Side-chain swaps in a minibinder against a small zinc finger protein

The target was the small CPxCG-related zinc finger protein from Halobacteriales.

Target sequence: MPDRDDPSEGDDGPRPGDRDANVIDRENLRAGVVTCPLCGRQLVDPMANAVVYGVVDDVTAENADAIECPVCDGVTFVVDE

Starting binder sequence: PRIKPIKKEGLSEEEIEKKMEEIIEELVERAKKHGARNAKQIEAMFEYIKERAEKNQPKYVKIVERIKEKILNN

All structures and binding changes described here were computed, not measured.

1. Binding was modelled for the binder swaps I3W, I6S, I23Y and A53E, which together hurt it severely. No reliable complex emerged. Binder I3 had rested against target V51 and E68, I6 against G54 and V55, and I23 against Y53, which A53 only grazed. Added bulk, polarity or charge may have suited these largely nonpolar contacts poorly. The starting sequence remained the working design.

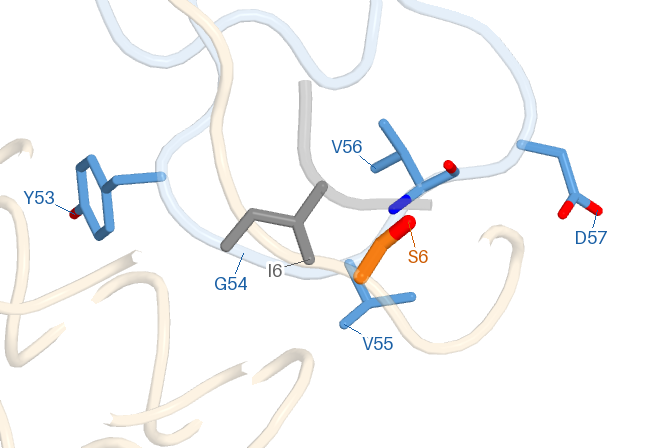
I6S overlaid on the earlier pose near target Y53 to D57, with the old side chain gray, the new one orange and target residues blue. The close-ups each come from a single predicted structure, whose polar contacts are dashed; the text follows the consensus of the predictions, so the two can differ.

2. When I3V and N56R were put into the binder, predicted affinity rose. V3 kept the contact with target V51 and the backbone hydrogen bond to E68, though it no longer packed against E68. In the binder's second helix, N56 had hardly reached target D65, whereas the longer, positive R56 formed a salt bridge with it and lay against G54. That charge pairing plausibly helped, although neither swap was tested alone. Both entered the working design.

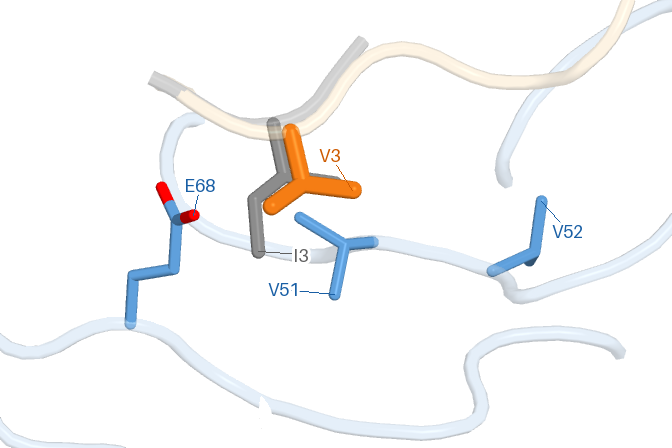
I3V beside target V51, V52 and E68.

3. The P5L, M20Q, L27Y, R56L variant showed far poorer predicted binding. Binder P5 had touched target V56 and V59, M20 had met Y53, and L27 had sat among V51, V75 and F77. The model found no dependable placement for the variant. Tyrosine may have crowded the hydrophobic site at 27, and leucine at 56 could not pair with target D65. The swaps were dropped.

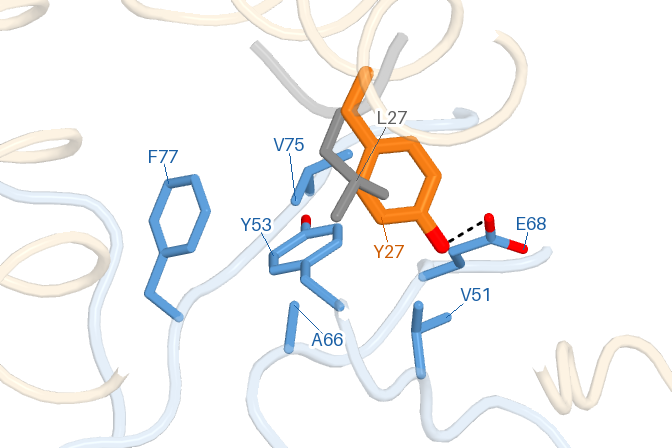
L27Y among target V51, Y53, A66, E68, V75 and F77.

4. The R30S, Y48F, A53T, R56H mutant was expected to bind much less avidly than the working design, and its position on the target was uncertain. From the binder's first helix, R30 had formed salt bridges with target E68 and D73, which a short, neutral serine could not reproduce. Histidine was also an unlikely substitute for R56 at target D65, while Y48 lost its hydroxyl beside target A21, V23 and V79. None was kept.

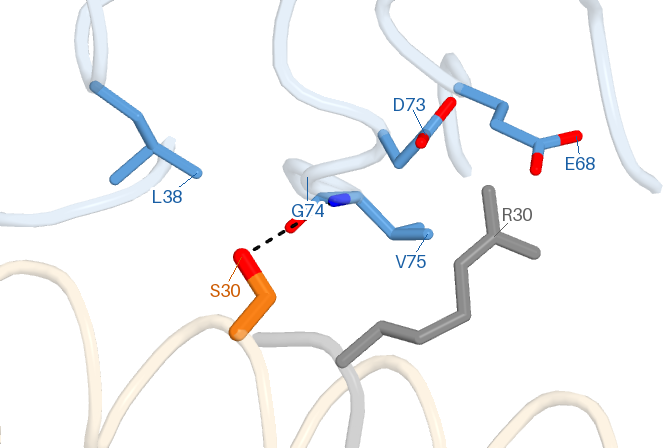
R30S near target L38, E68, D73, G74 and V75.

5. The predicted effect of R2I, R30Q, K40Y and R52I was much weaker binding. Binder R2 had paired with target D73, R30 with E68 and D73, and R52 with D65, while K40 only brushed D20. No trustworthy structure resulted, but stripping positive charge from a binder facing such an acidic surface offered a reasonable explanation. The working design stood.

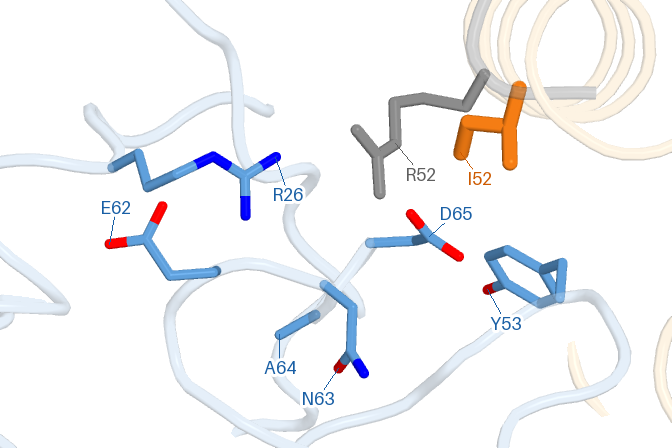
R52I near target R26, Y53 and E62 to D65.

6. Taken together, K4R and K8A appeared to disfavor predicted binding strongly, leaving the model without a settled complex. Both lay in the binder's N-terminal loop, where K4 had no persistent partner and K8 just skimmed target V55. These contacts did not explain so large a predicted loss. The pair was set aside.

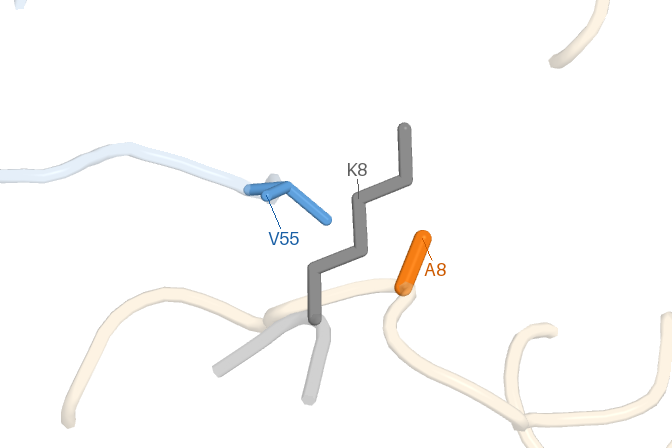
K8A overlaid on the earlier pose beside target V55.

7. Binding was computed for K8R, R30E, H34Y and M45Y, which hurt it greatly and gave no credible arrangement of the chains. Glutamate at binder position 30 would have faced target E68 and D73, presumably turning attraction into repulsion. Binder H34 had touched target L38 and G74 and hydrogen-bonded to the C72 backbone, and M45 had lain on F77. Tyrosines may have fitted these sites badly. The set was discarded.

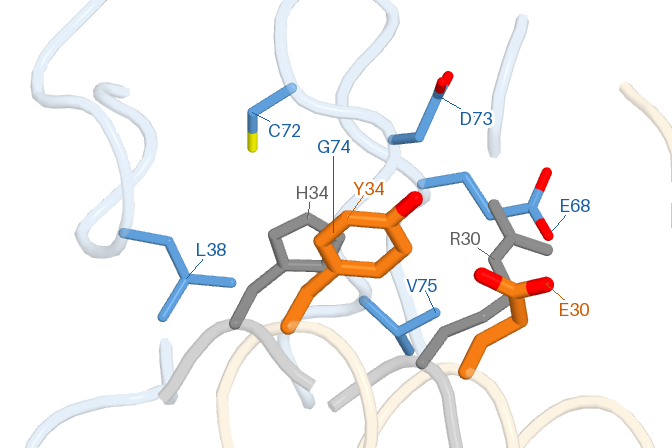
H34Y and R30E near target L38, E68 and C72 to V75.

8. With V3P, P5V, R56D and Q57G in the binder, predicted affinity fell and the pose shifted. P3 moved to target A48 and V59, V5 retained V59 but not V56, and binder K4 gained backbone hydrogen bonds with target A50 and V52. Position 57 had no lasting contact either way. D56, however, lost the salt bridge to target D65, which may have outweighed the new bonds. The working design was unchanged.

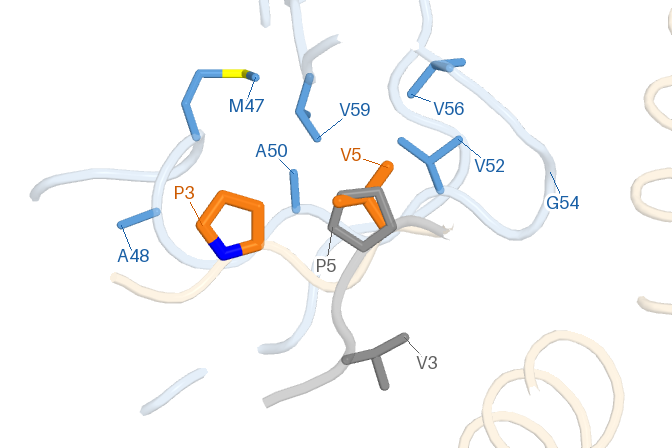
P5V and V3P near target M47, A48, A50, V52, G54, V56 and V59.

9. The R30K, Q41S variant showed far poorer modelled binding and could not be placed reliably. Lysine preserved the charge at binder position 30 but lacked arginine's broad guanidinium group, which may have been needed to span target E68 and D73. Binder Q41 had only lightly touched the target from P16 to A21, yet its swap could not be cleared of blame. Neither was retained.

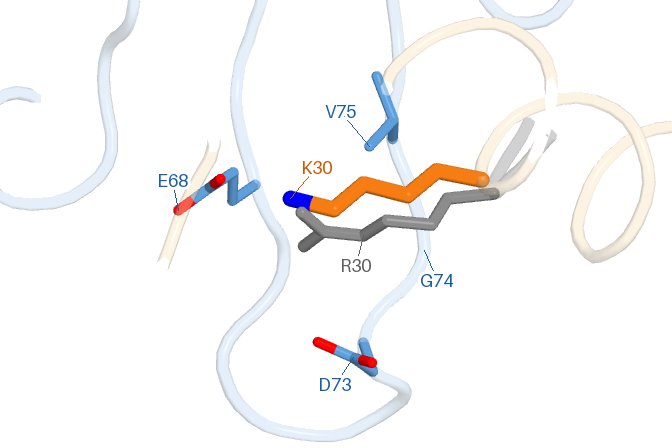
R30K overlaid on the earlier pose near target E68, D73, G74 and V75.

10. The V3I, K8F, R30K, I49F mutant was predicted to bind far less avidly than the working design, again without a well-defined complex. V3I merely restored the starting residue beside target V51, and K8F altered a marginal contact with V55. Binder I49 had packed against target Y53 and F77, where another ring might have been too bulky. The recurring R30K was also suspect. All were rejected.

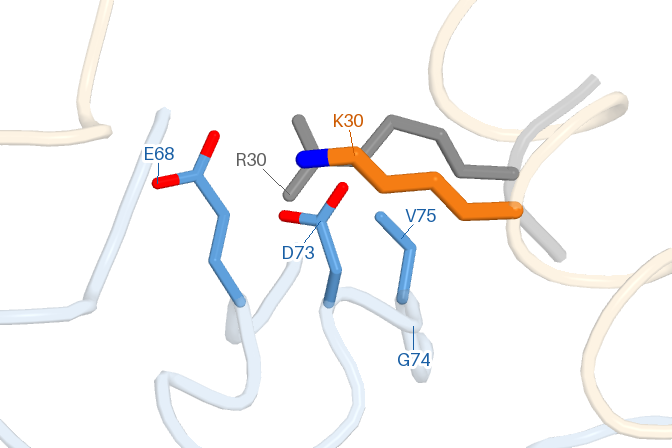
R30K overlaid on the earlier pose beside target E68 and D73 to V75.

11. The expected result of R2E, I16L, R30F and R52E was much weaker binding, with no convincing placement. The glutamates put negative charge where binder arginines had paired with target D73 and D65, and phenylalanine at 30 could form no salt bridge. These changes seemed more consequential than the conservative I16L beside target V55. The working design stayed as it was.

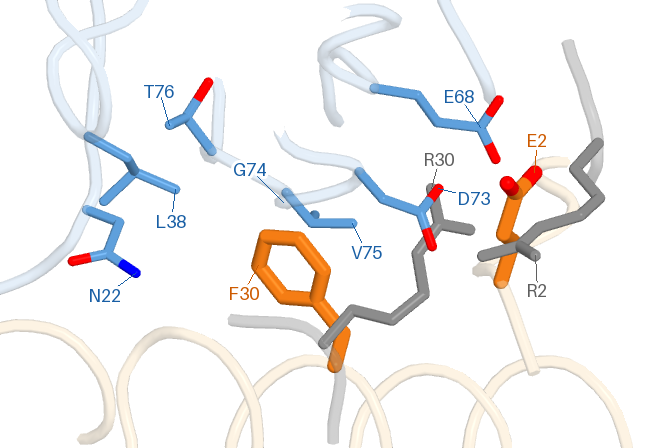
R30F and R2E overlaid on the earlier pose near target N22, L38, E68 and D73 to T76.

12. As a group, A31E, G35L, A36N and R56H appeared to disfavor modelled binding heavily, and the binder shifted on the target. E31 hydrogen-bonded to target N22 but gave up alanine's packing on V75. L35 reached target L38, while N36 held no regular contact. H56 lost both target G54 and the D65 salt bridge. The new contacts apparently could not repay those losses, and the swaps were abandoned.

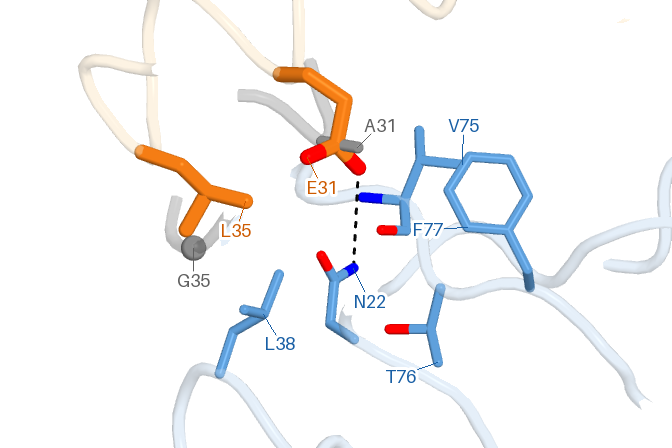
A31E and G35L near target N22, L38, V75, T76 and F77.

13. Binding was modelled for P5K, I23L, R30M and I49T, which hurt it badly and left the complex unresolved. Methionine offered length at binder position 30 but no charge for target E68 and D73. Lysine at 5 brought charge toward target V56 and V59, threonine at 49 offered less hydrophobic surface to Y53 and F77, and leucine at 23 reshaped another Y53 contact. Any could have contributed, and none was adopted.

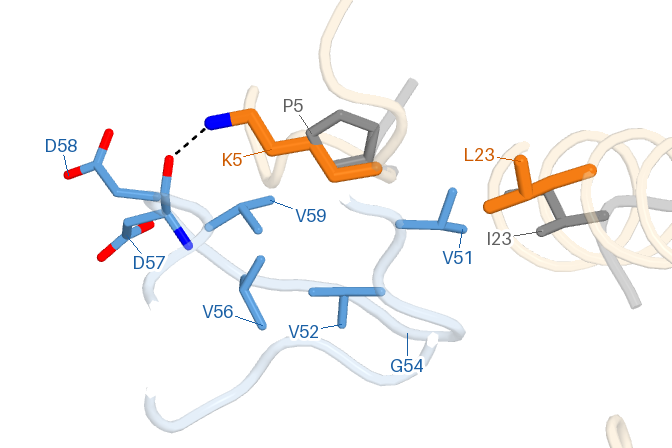
P5K and I23L near target V51, V52, G54 and V56 to V59.

14. When K32M, A36M, I42L and A44L were introduced, predicted affinity rose. In the loop between the binder's helices, M36 packed against target N22, which alanine had scarcely reached. L44 kept the contact with target D20, and positions 32 and 42 remained without a stable target partner. Binder Q41 gained a hydrogen bond to the target R19 backbone. A closer fit along this edge may have helped, and all four joined the working design.

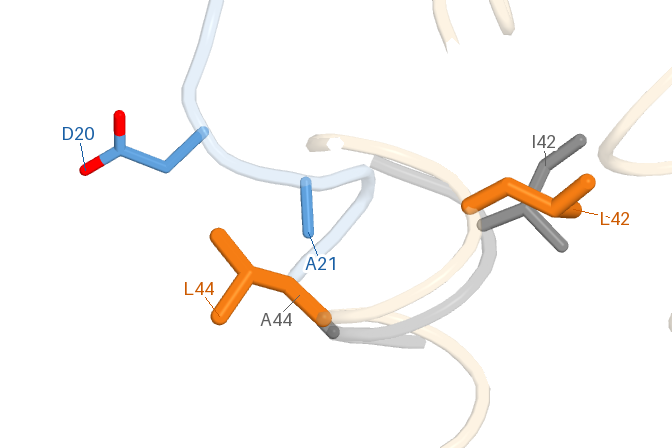
A44L and I42L near target D20 and A21.

15. The K4R, Q41S variant showed poorer predicted binding. Binder Q41 had hydrogen-bonded to the backbone of target G17 and R19, whereas the shorter serine only brushed A21. R4 gained just a faint contact with target V52, and binder R2 lost its links to target E68 and D73. Either set of losses could have mattered. The pair was not carried forward.

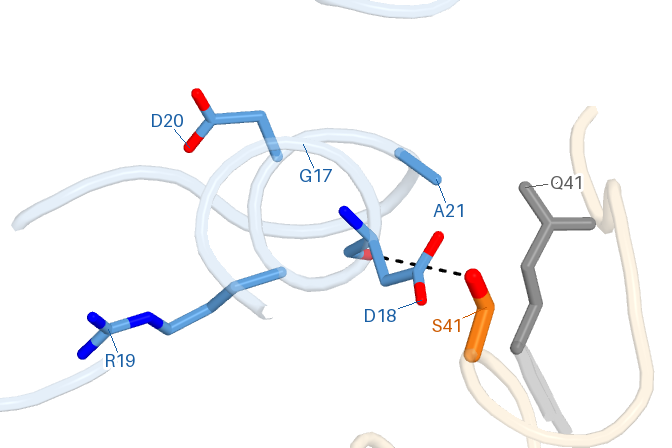
Q41S beside target G17 to A21.

16. The K4R, P5A, K8A, A53V mutant was expected to bind more avidly than the working design. Binder R4 now formed backbone hydrogen bonds with target A50 and V52, packed on V51 and made a salt bridge with E68, while R2 lost its interactions. A5 touched target V52 instead of V56 and V59, A8 largely released V55, and V53 packed on Y53, which alanine had only grazed. Since K4R and K8A had fared badly in step 6, context evidently mattered. Removing proline may have let the loop lie better along the target, though this was not isolated. All four were kept.

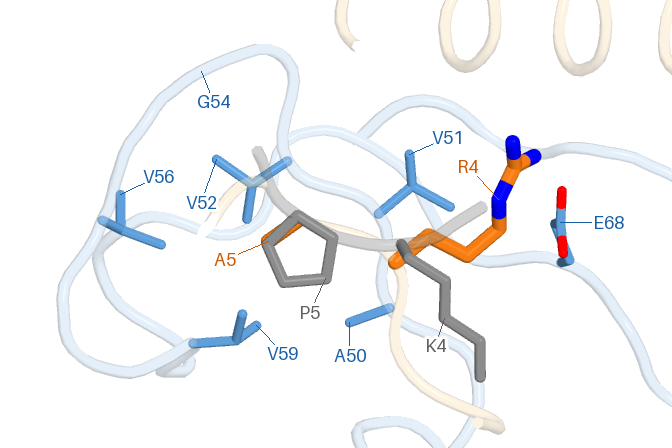
P5A and K4R near target A50, V51, V52, G54, V56, V59 and E68.

The best design combined the swaps of steps 2, 14 and 16. Its modelled interface was confident, and its predicted binding far exceeded that of the start.

Final binder sequence: PRVRAIKAEGLSEEEIEKKMEEIIEELVERAMKHGMRNAKQLELMFEYIKERVEKRQPKYVKIVERIKEKILNN

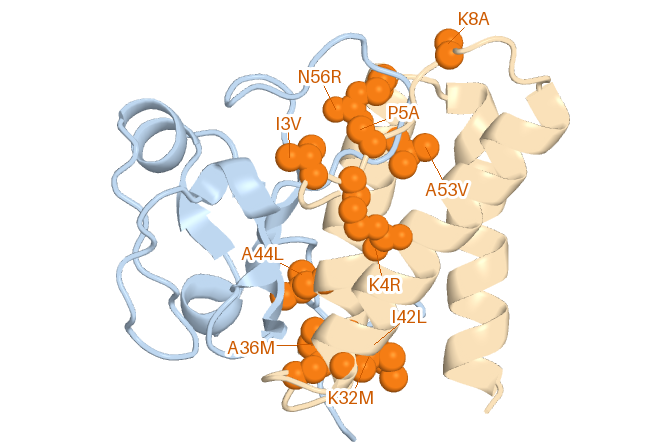
The final complex, with the target pale blue, the binder pale orange and side chains that differ from the start as orange spheres.

The predictions favored a hydrophobic center flanked by positive charge. Binder M20, I24, L27, I49 and V53 covered target Y53, M45 and I49 met F77, L27 and A31 met V75, and Y48 rested on V23 and V79. Binder R4 and R30 paired with target E68, R30 also with D73, and R52 and R56 with D65. The N-terminal loop added backbone hydrogen bonds from binder R4 and I6 to target A50, V52, G54 and V56, with small nonpolar side chains at 3 and 5.

The predictions argued against replacing R30, even with lysine, against giving up arginine at 52 or 56, and against acidic residues facing the target's carboxylates. New aromatic rings or polar groups in the hydrophobic center also accompanied losses. Because every step combined swaps, these preferences remained inferences from recurring patterns.